A glutamate on a helix near the target's N terminus sits at the centre of this site, where the starting nanobody meets both its side chain and its backbone. The target is a pyridoxamine 5'-phosphate oxidase family protein from Spirochaetales, or possibly one domain of it.

Target sequence: MLPKIVLEAWEERQLPFVLTTVASDGVPNSIYVISSGLYEGTDIMIADNYFEKTKANIEGGGKASVLFITTDGRPFQVKGTLTYHDSGPVYTFMRKVTPERFPRRAAVLLHPTEVYSGSERLL

Starting nanobody: EVQLVESGGGLVQPGGSLRLSCVGSGRTFDNYRVGWYRQAPGQEPEFLARIGELGFTKYADSVKGRFTISRDLAKSTVYLQMDYLKPEDTAVYYCNAIFIADGEPAWGQGTQVTVSS

All structures and binding effects here come from computer prediction, and none is measured at the bench. Numbering runs sequentially along each chain and follows no antibody scheme.

That glutamate is the target's E11. The binder's CDR2 lies along its helix, with L54 and F56 against it, while R33 in CDR1 hydrogen-bonds to its backbone. CDR1 and CDR3 also reach a second patch, running from the target's K96 to R101. Each design is made from the incumbent, the best so far, and judged against it.

The first mutation is G52→K in CDR2, where the glycine only grazes the target's E11. The modelled interface deteriorates sharply, and the nanobody can no longer be placed with confidence. Lysine might seem a natural partner for this acidic helix, but there is probably no room for so long a side chain.

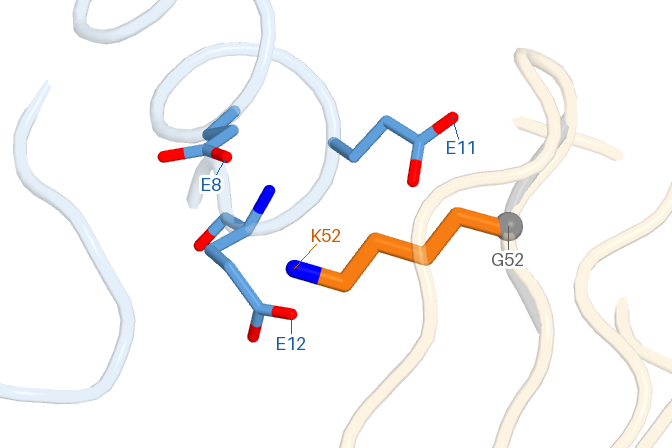
G52→K laid onto the earlier pose near the target's E8, E11 and E12, with the old side chain gray, the new one orange and target residues blue. Only one of the repeated predictions is pictured each time, with dashes for its possible hydrogen bonds; the text follows the consensus of the predictions, so the two can differ.

Next come three CDR3 mutations, I100→Q, D102→V and E104→D. I100 brushes the target's R13, L15, I34 and S36, D102 lies against P99 and forms a salt bridge with R101, and E104 has no consistent partner. The design outperforms the start in silico and becomes the incumbent. Q100 hydrogen-bonds to the backbone of E11 and, through its own backbone, to R13. V102 settles against I34, S35 and P99, while D104 takes over the bridge to R101.

Elsewhere, the binder's R33 gains a salt bridge with E12, L54 reaches G41, and A101 pairs backbone to backbone with S36, although the E53 bridge to R13 and the G55 bond to E11 are lost. Moving the acid seems to free position 102 for a greasy patch, but no mutation can claim sole credit.

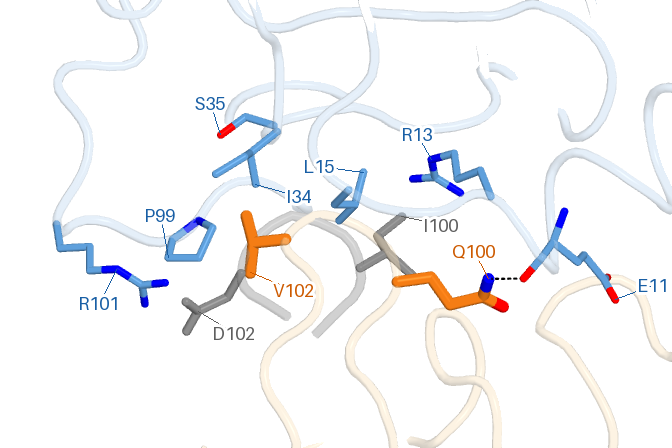
D102→V and I100→Q with the target's E11, R13, I34, S35, P99 and R101.

G52→N is then paired with A101→W. The glycine skims E11, and the alanine touches the target's V97 while its backbone bonds to S36. In silico this design underperforms badly, with no reliable pose. Tryptophan may well pry CDR3 off the S36 strand, though the asparagine could also be responsible.

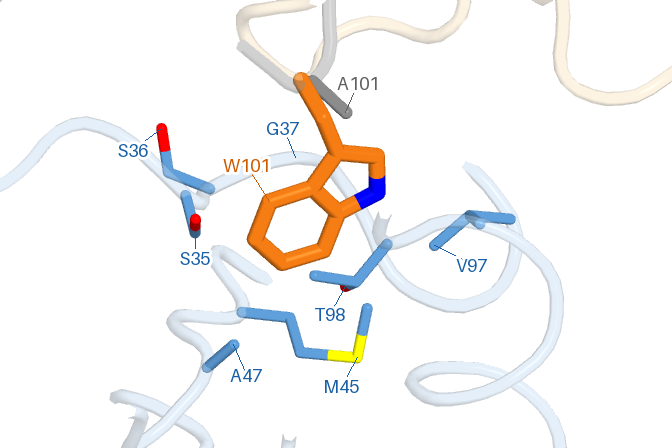
A101→W among the target's S35, S36, G37, V97 and T98.

G52→P changes that same lightly touching glycine on its own. The modelled interface is about as good as before, so the incumbent stays. Proline rests against E11, but the binder's E53 now sits close to that like charge, and L54 loses G41, F56 loses E11, and Q100 loses its bond to the E11 backbone. A compact ring apparently fits, at a cost that cancels the gain.

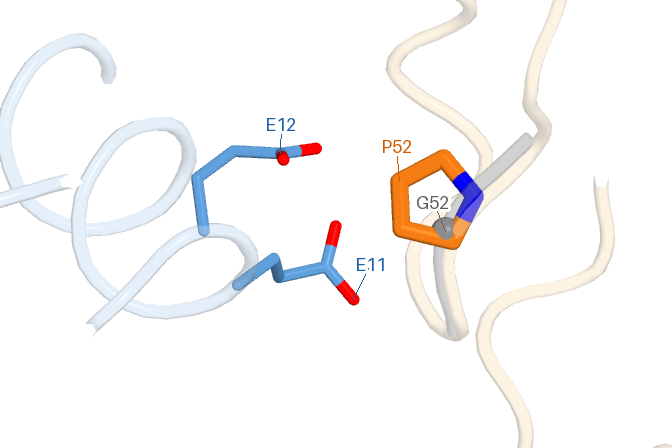
G52→P beside the target's E11 and E12.

Further along CDR2, the next design combines G55→V and F56→L. G55 makes only glancing contact with E11, whereas F56 covers the target's K4, L7, E8 and E11. The modelled interface deteriorates severely, leaving no trustworthy placement. Leucine would cover less of the helix, and a branched residue at 55 could strain the turn, so either may be at fault.

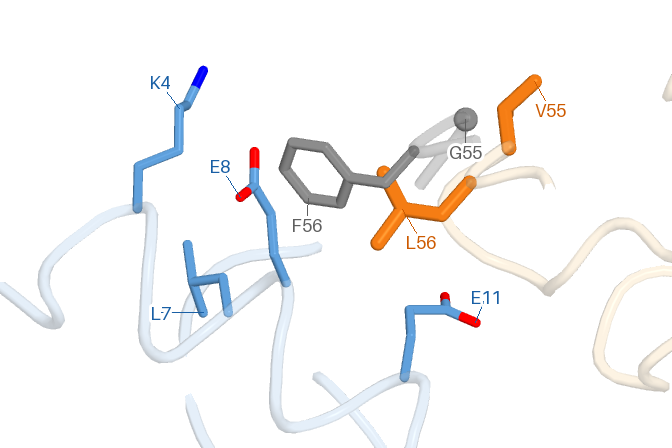
F56→L and G55→V along the target's K4, L7, E8 and E11.

L54→Y and G55→I follow. Next to the glycine at the fringe of E11, the leucine nestles against the target's E11, L38 and G41, and its backbone bonds to E11. This pair falls far short of the incumbent in silico, with no dependable docking. Tyrosine may overfill the leucine's niche, but the loss of the glycine again clouds the reading.

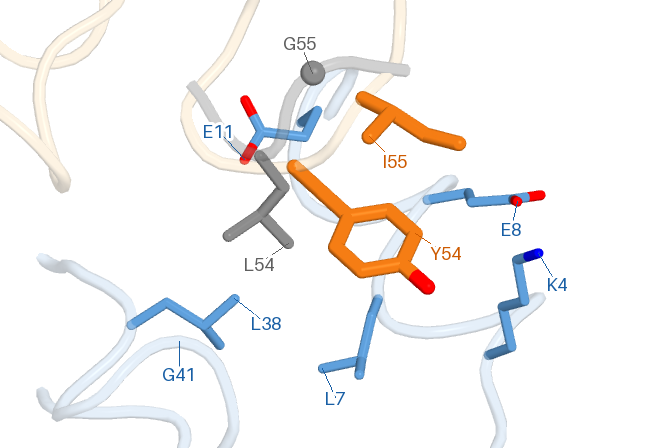
L54→Y and G55→I with the target's L7, E11, L38 and G41.

V102→D restores the starting residue where valine contacts the target's I34, S35 and P99. The design underperforms heavily in silico and has no settled pose. Aspartate was acceptable here at the start, so context presumably matters. With D104 now serving R101, another acid may add repulsion while giving up the nonpolar contact.

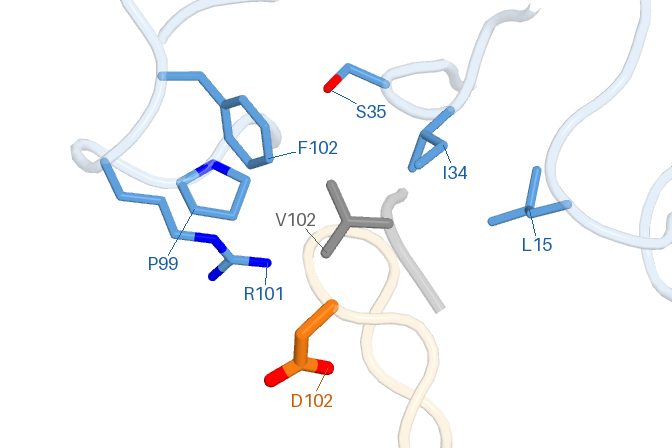
V102→D laid onto the earlier pose near the target's I34, S35, P99 and R101.

G55→D tests alone the glycine that hardly reaches E11. The modelled interface deteriorates drastically, and the pose becomes uncertain. So slight a contact cannot explain this. Since every replacement tried here accompanies a collapse, whether charged or hydrophobic, the turn probably needs a backbone conformation that glycine adopts most easily.

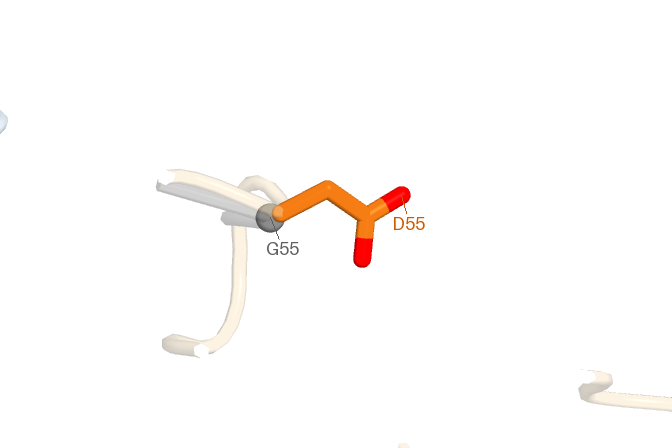
G55→D laid onto the earlier pose, with no target residue near enough to draw.

G52→T comes together with V102→I, altering the glycine at the edge of E11 and the valine against I34, S35 and P99. The design underperforms by a wide margin in silico, yielding no convincing complex. Crowding at 52 would fit the earlier results, but isoleucine's extra carbon is not tested separately.

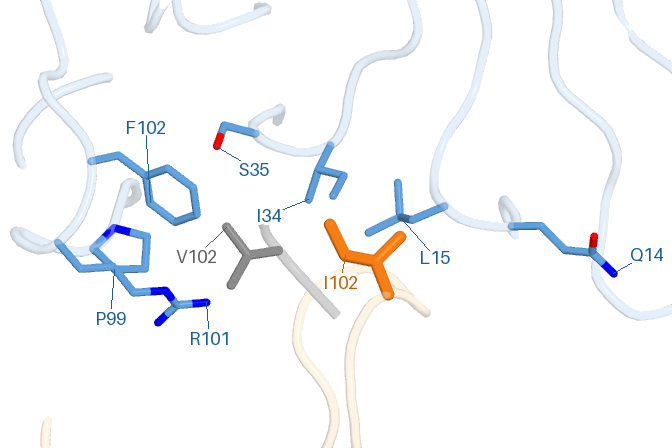
V102→I laid onto the earlier pose near the target's L15, I34, S35, P99 and F102.

Tyrosines enter through F56→Y, K58→Y and F99→Y. The binder's F56 spans the helix from K4 to E11, K58 forms a salt bridge with the target's D72, and F99 leans on V97 and P99. The modelled interface deteriorates greatly, and no binding mode is assured. Removing the lysine's charge or burying new hydroxyls could be the cause.

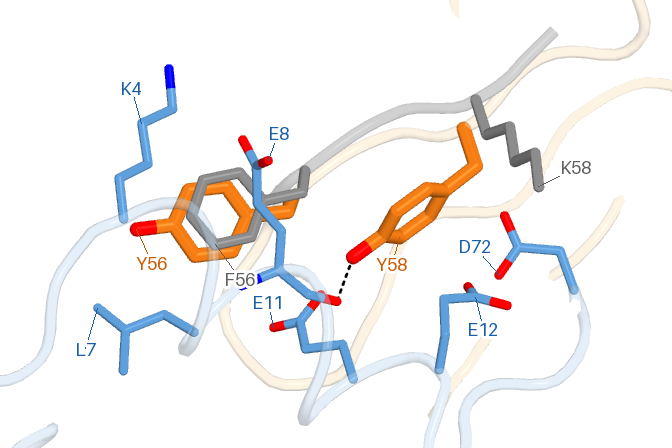
F56→Y and K58→Y with the target's K4, L7, E8, E11, E12 and D72.

L54→Q and D104→S replace the leucine beside E11, L38 and G41 and the aspartate paired with R101. In silico the result badly underperforms the incumbent, without a credible pose. A nonpolar contact and a salt bridge are put at risk together, so their shares cannot be separated.

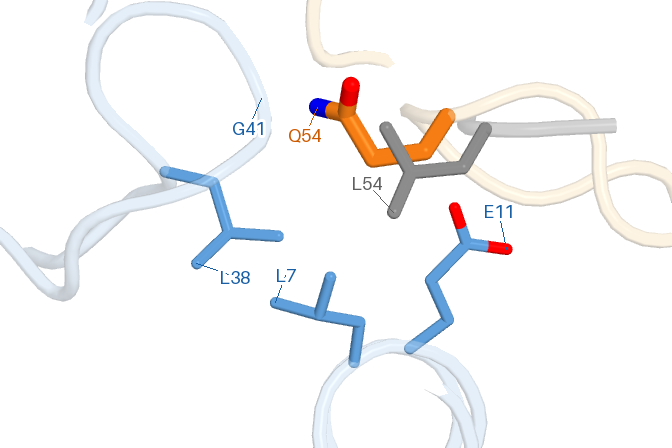
L54→Q with the target's L7, E11, L38 and G41.

L54→I keeps the size and hydrophobicity of that leucine in its niche by E11, L38 and G41. The modelled interface deteriorates steeply, and the placement is again unreliable. Isoleucine branches nearer the backbone, which here bonds to E11, so shape seems to count as well as greasiness.

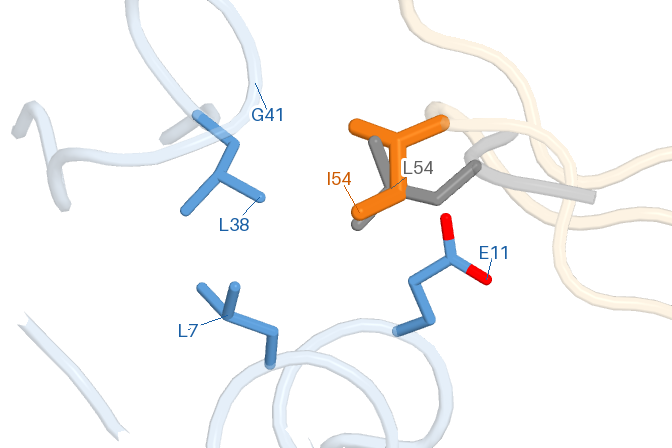
L54→I with the target's L7, E11, L38 and G41.

In CDR1, N31→Y replaces an asparagine that by now scarcely meets the target's V97. The modelled interface improves, and this design becomes the incumbent. The tyrosine lies against F93, K96 and V97. Its ring likely bridges a gap that asparagine could not, reaching a largely nonpolar face of the second helix.

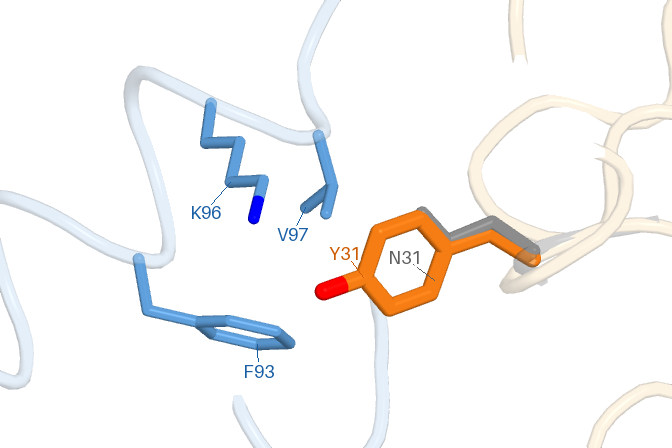
N31→Y with the target's F93, K96 and V97.

Back in CDR3, F99→L is combined with A101→S. F99 contacts the target's V97 and P99, while A101 touches V97 and pairs with the S36 backbone. The design outperforms the incumbent in silico and replaces it. L99 retains only P99. S101 keeps the alanine's contacts and adds a hydrogen bond to the V97 backbone, and the binder's T28 and V102 now reach K96 and F102, respectively. The small hydroxyl plausibly helps, though the slimmer leucine may also let the loop settle.

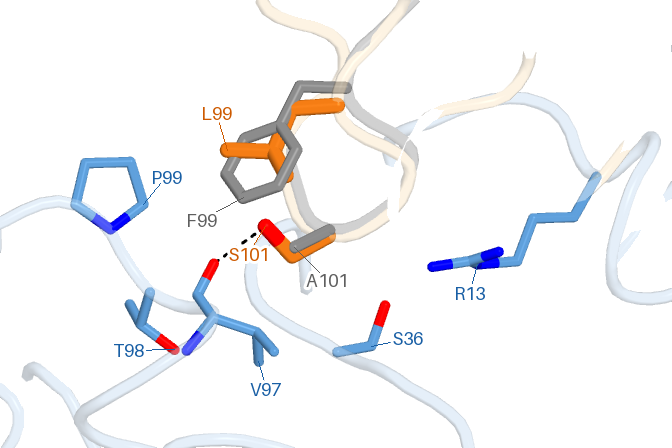
A101→S and F99→L with the target's R13, S36, V97, T98 and P99.

Y31→F, I98→Y and Q100→V arrive together. Y31 rests on F93, K96 and V97, I98 has no lasting target contact, and Q100 bonds to the E11 backbone and to R13. The modelled interface deteriorates markedly. F31 keeps F93 and V97 but loses K96, Y98 finds no steady partner, and V100 keeps only the backbone bond to R13. The missing hydroxyl and amide are likely causes, though neither is isolated.

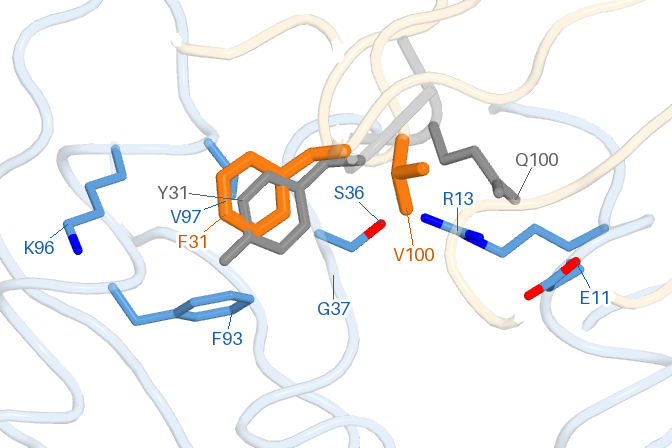
Y31→F and Q100→V with the target's E11, R13, F93, K96 and V97.

Y31→E puts an acid in place of the ring that covers F93, K96 and V97. This design underperforms the incumbent in silico. E31 forms a salt bridge with K96 and still touches V97, but leaves F93. The binder's R27 gains a bond to the K96 backbone, K58 pairs with E12, and Q100 presses against E11, while T28 loses K96 and R33 loses E12. The exposed charge pairs apparently do not repay the lost aromatic contact.

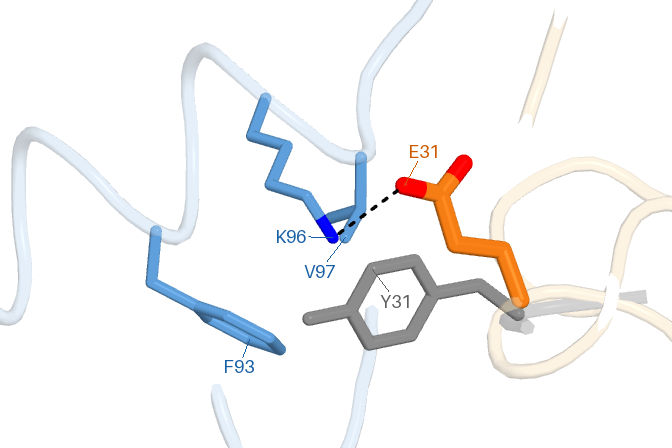
Y31→E with the target's F93, K96 and V97.

The best design overall carries N31→Y, F99→L, I100→Q, A101→S, D102→V and E104→D. It far outperforms the start in silico and has a confidently predicted interface, although its K58 sits near the like-charged R74 of the target.

Its sequence: EVQLVESGGGLVQPGGSLRLSCVGSGRTFDYYRVGWYRQAPGQEPEFLARIGELGFTKYADSVKGRFTISRDLAKSTVYLQMDYLKPEDTAVYYCNAILQSVGDPAWGQGTQVTVSS

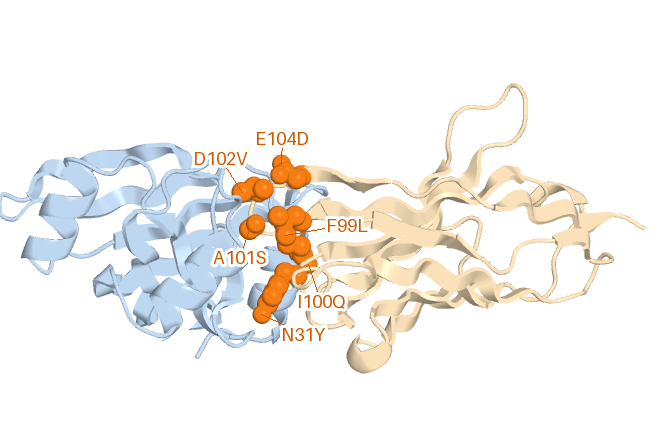
The whole final complex, with the target pale blue, the binder pale orange and the side chains that differ from the start as orange spheres.

For this target, the predictions favor a binder that surrounds E11 and also covers the surface from F93 to F102. On the E11 helix, they favor keeping leucine at binder position 54 and phenylalanine at 56, with arginines at 33 and 50 facing E12. Position 55 is best left as glycine, and 52 as glycine or proline. Position 31 suits a tyrosine that spans the target's F93, K96 and V97.

In CDR3, the favored combination is leucine at 99 against P99, glutamine at 100 to reach the E11 backbone, a small serine at 101 between S36 and V97, valine at 102 by I34, and aspartate at 104 for R101. The predictions argue against bulk at 52 and probably 101, any of the tested substitutes for L54 or G55, an acid at 102 alongside D104, and trading the ring at 31 for a salt bridge.